# Sixteen substitutions in a minibinder for a Mut7-C domain

The target is a Mut7-C RNAse domain-containing protein from Atribacterota.

Target sequence: MRFLADCMLGKLTRWLRILGYDVAYFRNMEDRKLLAIARLEGRILLTKDKALAASGRESAYYVKANSLPEQLLELKQAFGLSFSLPPRCPFCNETLEEISPEEARKNLPLFVALSFTTFRRCPSCQRTFWPGTHWQRIHRLCQEFLGESPSSIQEDFNSG

Starting minibinder: QEFRRKVNRLFDSFVDEFEESGQTDRPEYQEEMDEFLEENFDDDELREAFRAELEFYFELFFD

Computed backbone of the complex, before any changes:
């Protein structure tokens, strides 16, 4: 399942990408073009604009909830989403590449590089990801939001 | 394990303050973050590590 999100859903976009979903995102694009891209690429357009969602029919979805926790639960239920996917870069939408601790040390504080064994990097923006406190908090929030801890956030760094 | 639990609590205490404000735009957090890290960690390596993790989380959670 692939998505396209309108400008009102930036935070939801970043979180869906962390949960492993391909979400295209454009800040300043006309509604007609958003729908055209969604249809051309086989994406579901996510929007807070009820009229846009109606005009998109099966190619669009009106996101009713206003809070992130409720939005994630809404989408899980509406589309039967699985949260077992490996994370994507929340900022670039790229598939992350696994890198060695030695490679990670080049761009990270030594304490981090020595404290963890699993590192990933976005090939576009070069951000490095590791299962630190930020990641553990994301895990806890997803457990609170969805009633379960998605295995992909924590286990994908360690499952090989 | 006990160290990780203590650090998670410190992380949450700092982040919760900003999330409780109801703010969706990224707050100006640098001065508060500097003070928080100095108050809770004497080691420059630890401060640098947790700064990186806090900055990542703020970019994810706020616009």

Plausible as they may seem, all the structures and binding effects here are computed, and none has been measured.

## 1. F62->I

Binder F62, in the C-terminal tail, hydrogen bonds to target R14 through its backbone. What does F62->I do?

Prediction: The calculation rates the two about equally, so F62 stays. Isoleucine keeps the hydrogen bond, although binder L60 loses its packing on target R14 and binder F61 its bond to target K11. A contact made by the backbone probably depends little on the side chain.

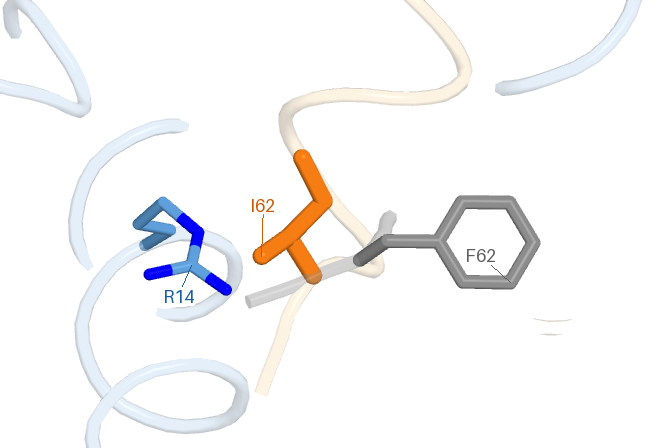
F62->I beside target R14, with the old side chain in gray, the new one in orange and target residues in blue. Dashes in these pictures mark polar contacts in a single prediction; a bond that most other predictions lack is treated as absent in the text.

## 2. E45->D

E45, on the binder's third helix, only grazes target L110 and F111. What happens when E45->D shortens it by one carbon?

Prediction: The substitution is favored by the calculation and enters the working design. D45 packs against target P109 and L110 and hydrogen bonds to the backbone of L110 and F111, while binder A49 gains contact with P109. The shorter side chain seems to hold its carboxylate just where the target's backbone NH groups can reach it.

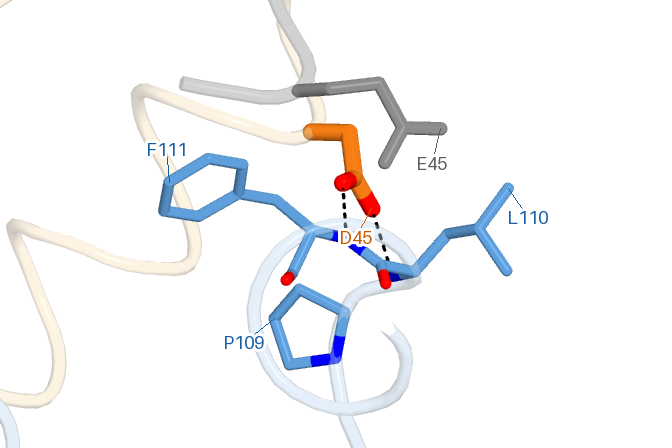
E45->D with target P109, L110 and F111.

## 3. F50->D

Binder F50, also on helix 3, rests against target F111. How does F50->D fare?

Prediction: It is strongly disfavored by the calculation, and F50 remains. No reliable binding pose emerges, so there are no new contacts to read. Replacing a large hydrophobic ring with a small charged group likely removes packing and may also unsettle the binder's own fold.

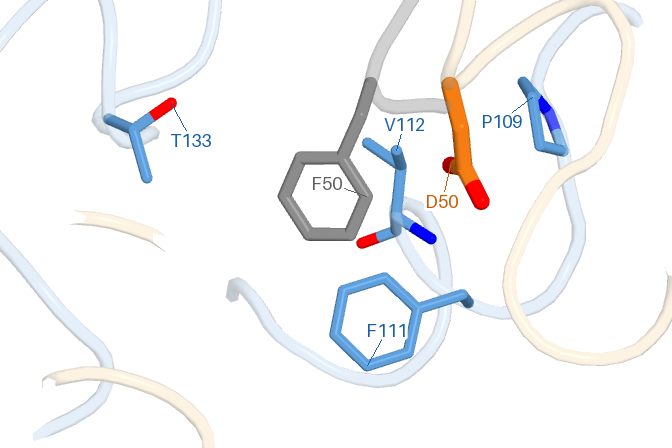
F50->D laid onto the earlier design's pose, with target P109, F111, V112 and T133.

## 4. V7->F

On the binder's first helix, V7 makes only glancing contact with target T133. What comes of the larger side chain in V7->F?

Prediction: Phenylalanine is favored by the calculation and joins D45 in the working design. F7 packs on target F111, as binder A49 now does, and binder N8 settles against target T133. Some contacts disappear, including the salt bridge from binder E59 to target R127. The likely gain is a more complete hydrophobic cover for F111.

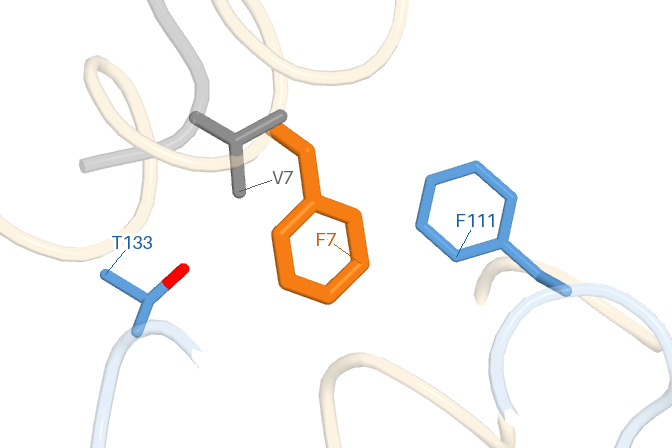
V7->F with target F111 and T133.

## 5. F56->M

Binder F56 on helix 3 nestles among target F91, F129, H134, W135 and I138. Is F56->M a fair exchange?

Prediction: This step is disfavored by the calculation, so F56 is kept. Methionine still touches target F91, F129 and H134, but no longer W135 or I138. Neighboring binder Y57 also loses its hydrogen bond to target R137 and its packing on I138. A broad, rigid ring probably fills this aromatic pocket better than a flexible chain.

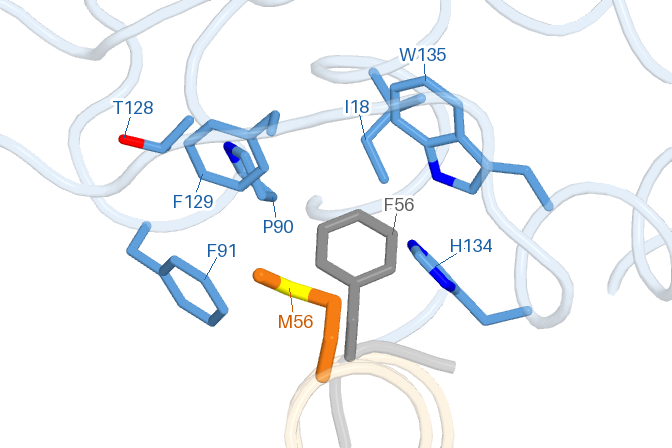
F56->M among target residues including F91, F129, H134 and W135.

## 6. R4->K

Binder R4 on helix 1 brushes target S115, F116 and T133. What is the effect of R4->K, which preserves the positive charge?

Prediction: The calculation sees little difference, and the working design retains R4. Lysine just skims target S115. Neither residue engages the target much at this stage, which may explain why they are interchangeable.

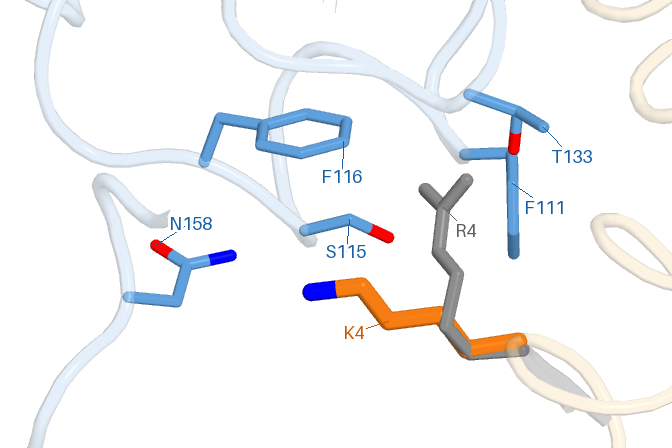
R4->K near target S115, F116 and T133.

## 7. E53->D

From helix 3, binder E53 hydrogen bonds to target W130 and H134 and to the backbone of T133 and H134. It also packs on W130, G132 and H134. How does the shorter acid of E53->D compare?

Prediction: Aspartate is heavily disfavored by the calculation, and E53 stays. D53 still makes hydrogen bonds to target W130, T133 and H134, but loses the H134 backbone bond and the packing on W130 and G132. Binder F56 also loses contact with target W135 and I138.

Glutamate's extra reach appears to let it satisfy this site while its neighbors stay seated. The same shortening is favored at binder position 45, so the preferred length depends on local geometry.

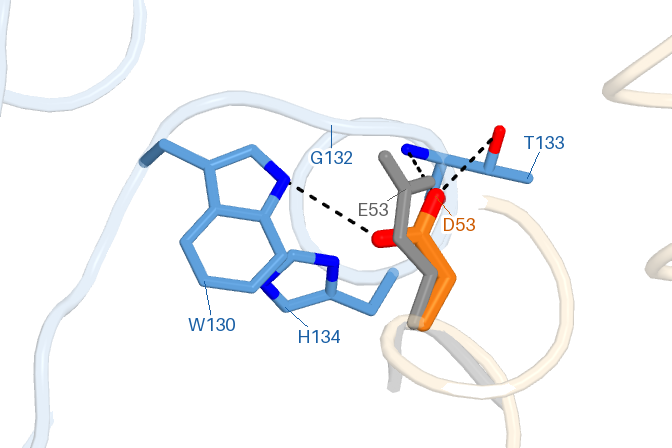
E53->D with target W130, G132, T133 and H134.

## 8. F11->Y

Binder F11 on helix 1 lies against target T133 and H134. What does the added hydroxyl of F11->Y bring?

Prediction: The substitution is disfavored by the calculation and is set aside. Y11 keeps both contacts and adds target R137, but binder Y57 loses its hydrogen bond to R137 and its packing on R137 and I138. The new tyrosine may be gaining its contact at a neighbor's expense.

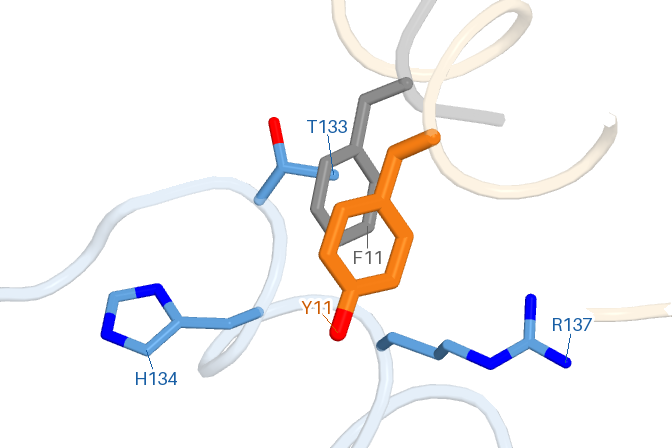
F11->Y with target T133, H134 and R137.

## 9. A49->Y

The methyl group of binder A49, on helix 3, touches target P109 and F111. What follows from placing a ring there with A49->Y?

Prediction: The ring is sharply disfavored by the calculation, leaving A49 in place. Y49 packs on target F111 and F116 but loses P109. Binder D45 also gives up its packing on P109 and its bond to the backbone of target L110. A small residue probably lets the helix approach closely enough for those interactions.

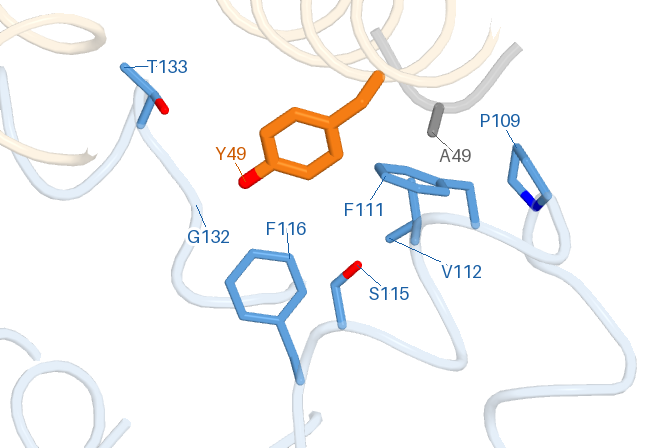
A49->Y near target P109, F111 and F116.

## 10. Y57->E

Binder Y57 on helix 3 hydrogen bonds to target R137 and packs on R137, I138 and L141. How does Y57->E, an acid beside that arginine, turn out?

Prediction: Glutamate is strongly disfavored by the calculation, and Y57 is retained. The variant yields no trustworthy pose. A salt bridge is conceivable, but glutamate would presumably be a poor partner for hydrophobic I138 and L141 on the target.

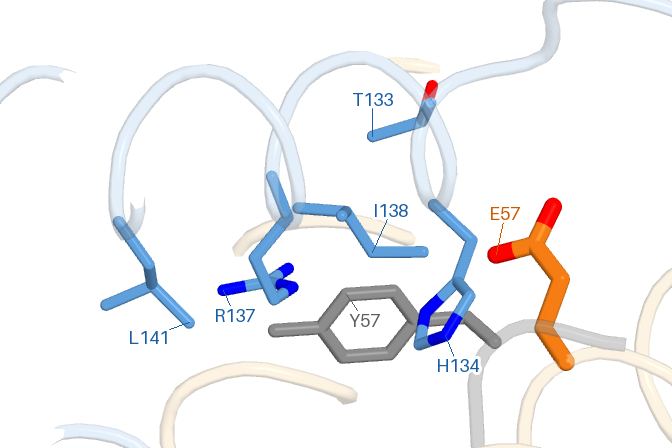
Y57->E with target R137, I138 and L141.

## 11. R4->Y

Binder R4 still has only light contact with target S115, F116 and T133. What changes with the aromatic side chain of R4->Y?

Prediction: This step is disfavored by the calculation, and by a wide margin, so R4 stays. Y4 packs on target F111, F116 and G132 and hydrogen bonds to both the side chain and backbone of T133. Meanwhile, binder F56 loses contact with target F91 and I138.

The contacts do not fully explain so large a drop. Possibly the ring shifts the binder and loosens F56 in its pocket, something the similarly rated lysine does not do.

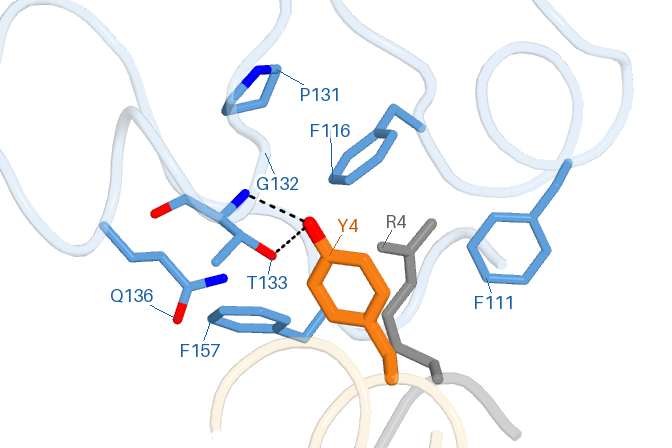
R4->Y near target F111, F116, G132 and T133.

## 12. F3->E

Near the start of helix 1, binder F3 packs on target F111. What is the result of trading ring for acid with F3->E?

Prediction: Glutamate is favored by the calculation and is carried forward with F7 and D45. E3 still packs on target F111. Binder R4 gains a hydrogen bond to the F111 backbone, and binder E59 regains its salt bridge with target R127.

With binder F7 already against F111, a ring here may be dispensable. An acid also tends to stabilize the N-terminal end of a helix, though neither explanation is tested directly.

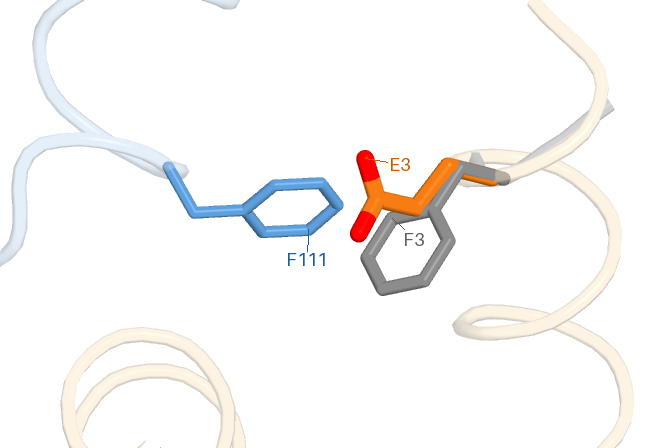
F3->E beside target F111.

## 13. E48->W

Binder E48 on helix 3 touches target P109. Does the much larger side chain of E48->W make a difference?

Prediction: The calculation is essentially indifferent, and E48 is kept. Tryptophan spreads across target N107, L108 and P109, while the salt bridge from binder E59 to target R127 disappears. Wider contact at what looks like the edge of the interface brings no clear predicted gain.

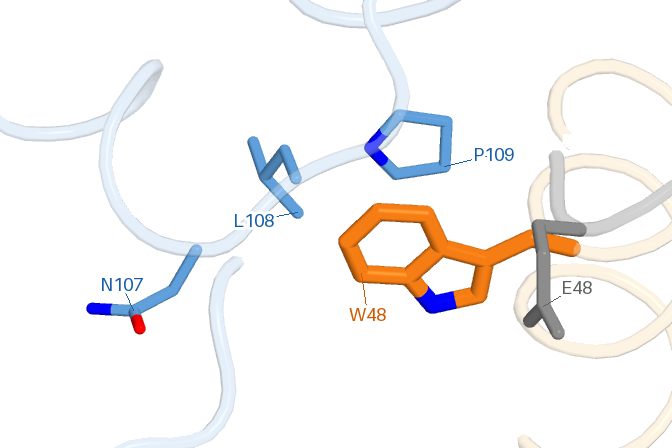
E48->W with target N107, L108 and P109.

## 14. Y57->F

Binder Y57 combines its hydrogen bond to target R137 with packing on R137, I138 and L141. What happens when Y57->F removes just the hydroxyl?

Prediction: Phenylalanine is disfavored by the calculation, though less severely than glutamate, and Y57 remains. F57 packs only on target R137, losing the hydrogen bond and the contacts with I138 and L141. The hydroxyl may help position the ring. Taken with step 10, this suggests that the site needs both parts of tyrosine.

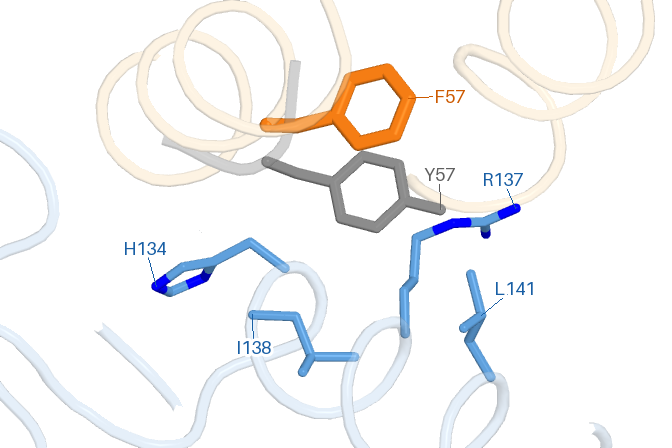
Y57->F with target H134, R137, I138 and L141.

## 15. E48->L

The only target contact of binder E48 is P109. How does an aliphatic side chain do in E48->L?

Prediction: Leucine is neither favored nor disfavored by the calculation, so the working design is unchanged. L48 packs on target P109 as well. Since glutamate, tryptophan and leucine all fare alike, this contact seems undemanding about size or charge.

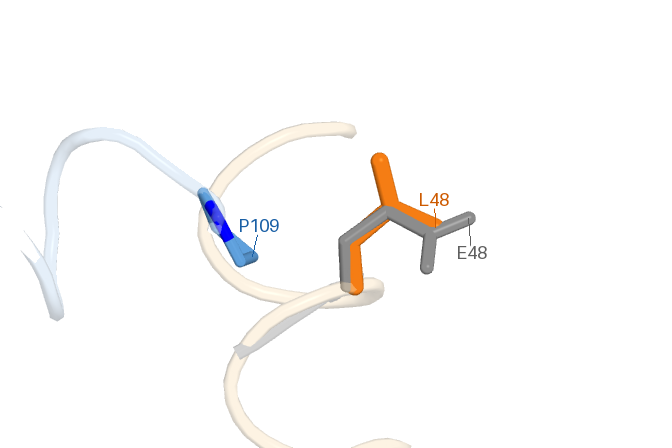
E48->L beside target P109.

## 16. E59->R

Near the end of helix 3, binder E59 forms a salt bridge with target R127, packs on F91 and hydrogen bonds to R14 through its own backbone. What does reversing the charge with E59->R do?

Prediction: The calculation comes out about level, and E59 stays. R59 keeps the contacts with target R14 and F91, but puts a positive charge near R127. The salt bridge, which comes and goes in earlier steps, probably contributes little.

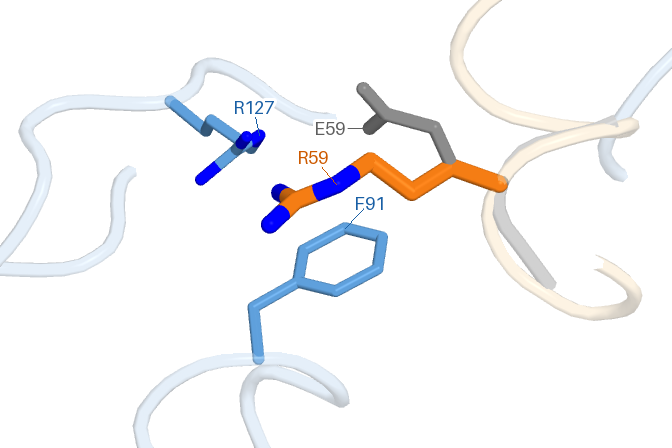
E59->R with target F91 and R127.

## What this target wants from a binder

The best design carries E45->D, V7->F and F3->E. It is strongly favored by the calculation over the starting design, and its interface is predicted with confidence.

Final minibinder: QEERRKFNRLFDSFVDEFEESGQTDRPEYQEEMDEFLEENFDDDDLREAFRAELEFYFELFFD

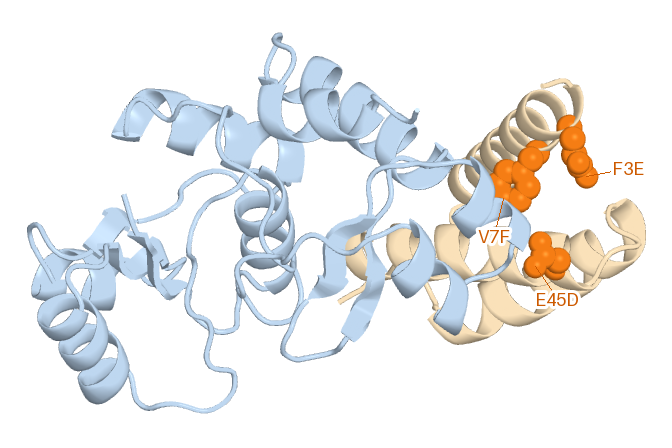
The final complex, with the target in pale blue, the binder in pale orange and side chains that differ from the start as orange spheres.

On the binder's third helix, the predictions favor a long acid at 53 for the target's W130 to H134 segment, phenylalanine at 56 for the aromatic pocket around target F91, F129 and W135, and tyrosine at 57 for target R137, I138 and L141.

Around target P109 to F111, they favor a short acid at binder position 45 to meet the backbone, a small residue at 49, and phenylalanines at 7 and 50. With those in place, glutamate is preferred to phenylalanine at binder position 3.

Binder positions 48, 59 and 62 tolerate the substitutions tried, and position 4 accepts arginine or lysine. The modelled salt bridges from binder D12, E19 and D16 to target R137, and the hydrophobic packing of binder L60 and F61 on target W15, are present in both the starting and final designs but go untested.

The predictions argue against tyrosine at binder positions 4, 11 and 49, against the acids tried at 50 and 57, and against trimming or loosening the side chains at 53, 56 and 57. Above all, they favor additions that leave neighboring residues seated, since a new contact can coincide with the loss of more useful ones.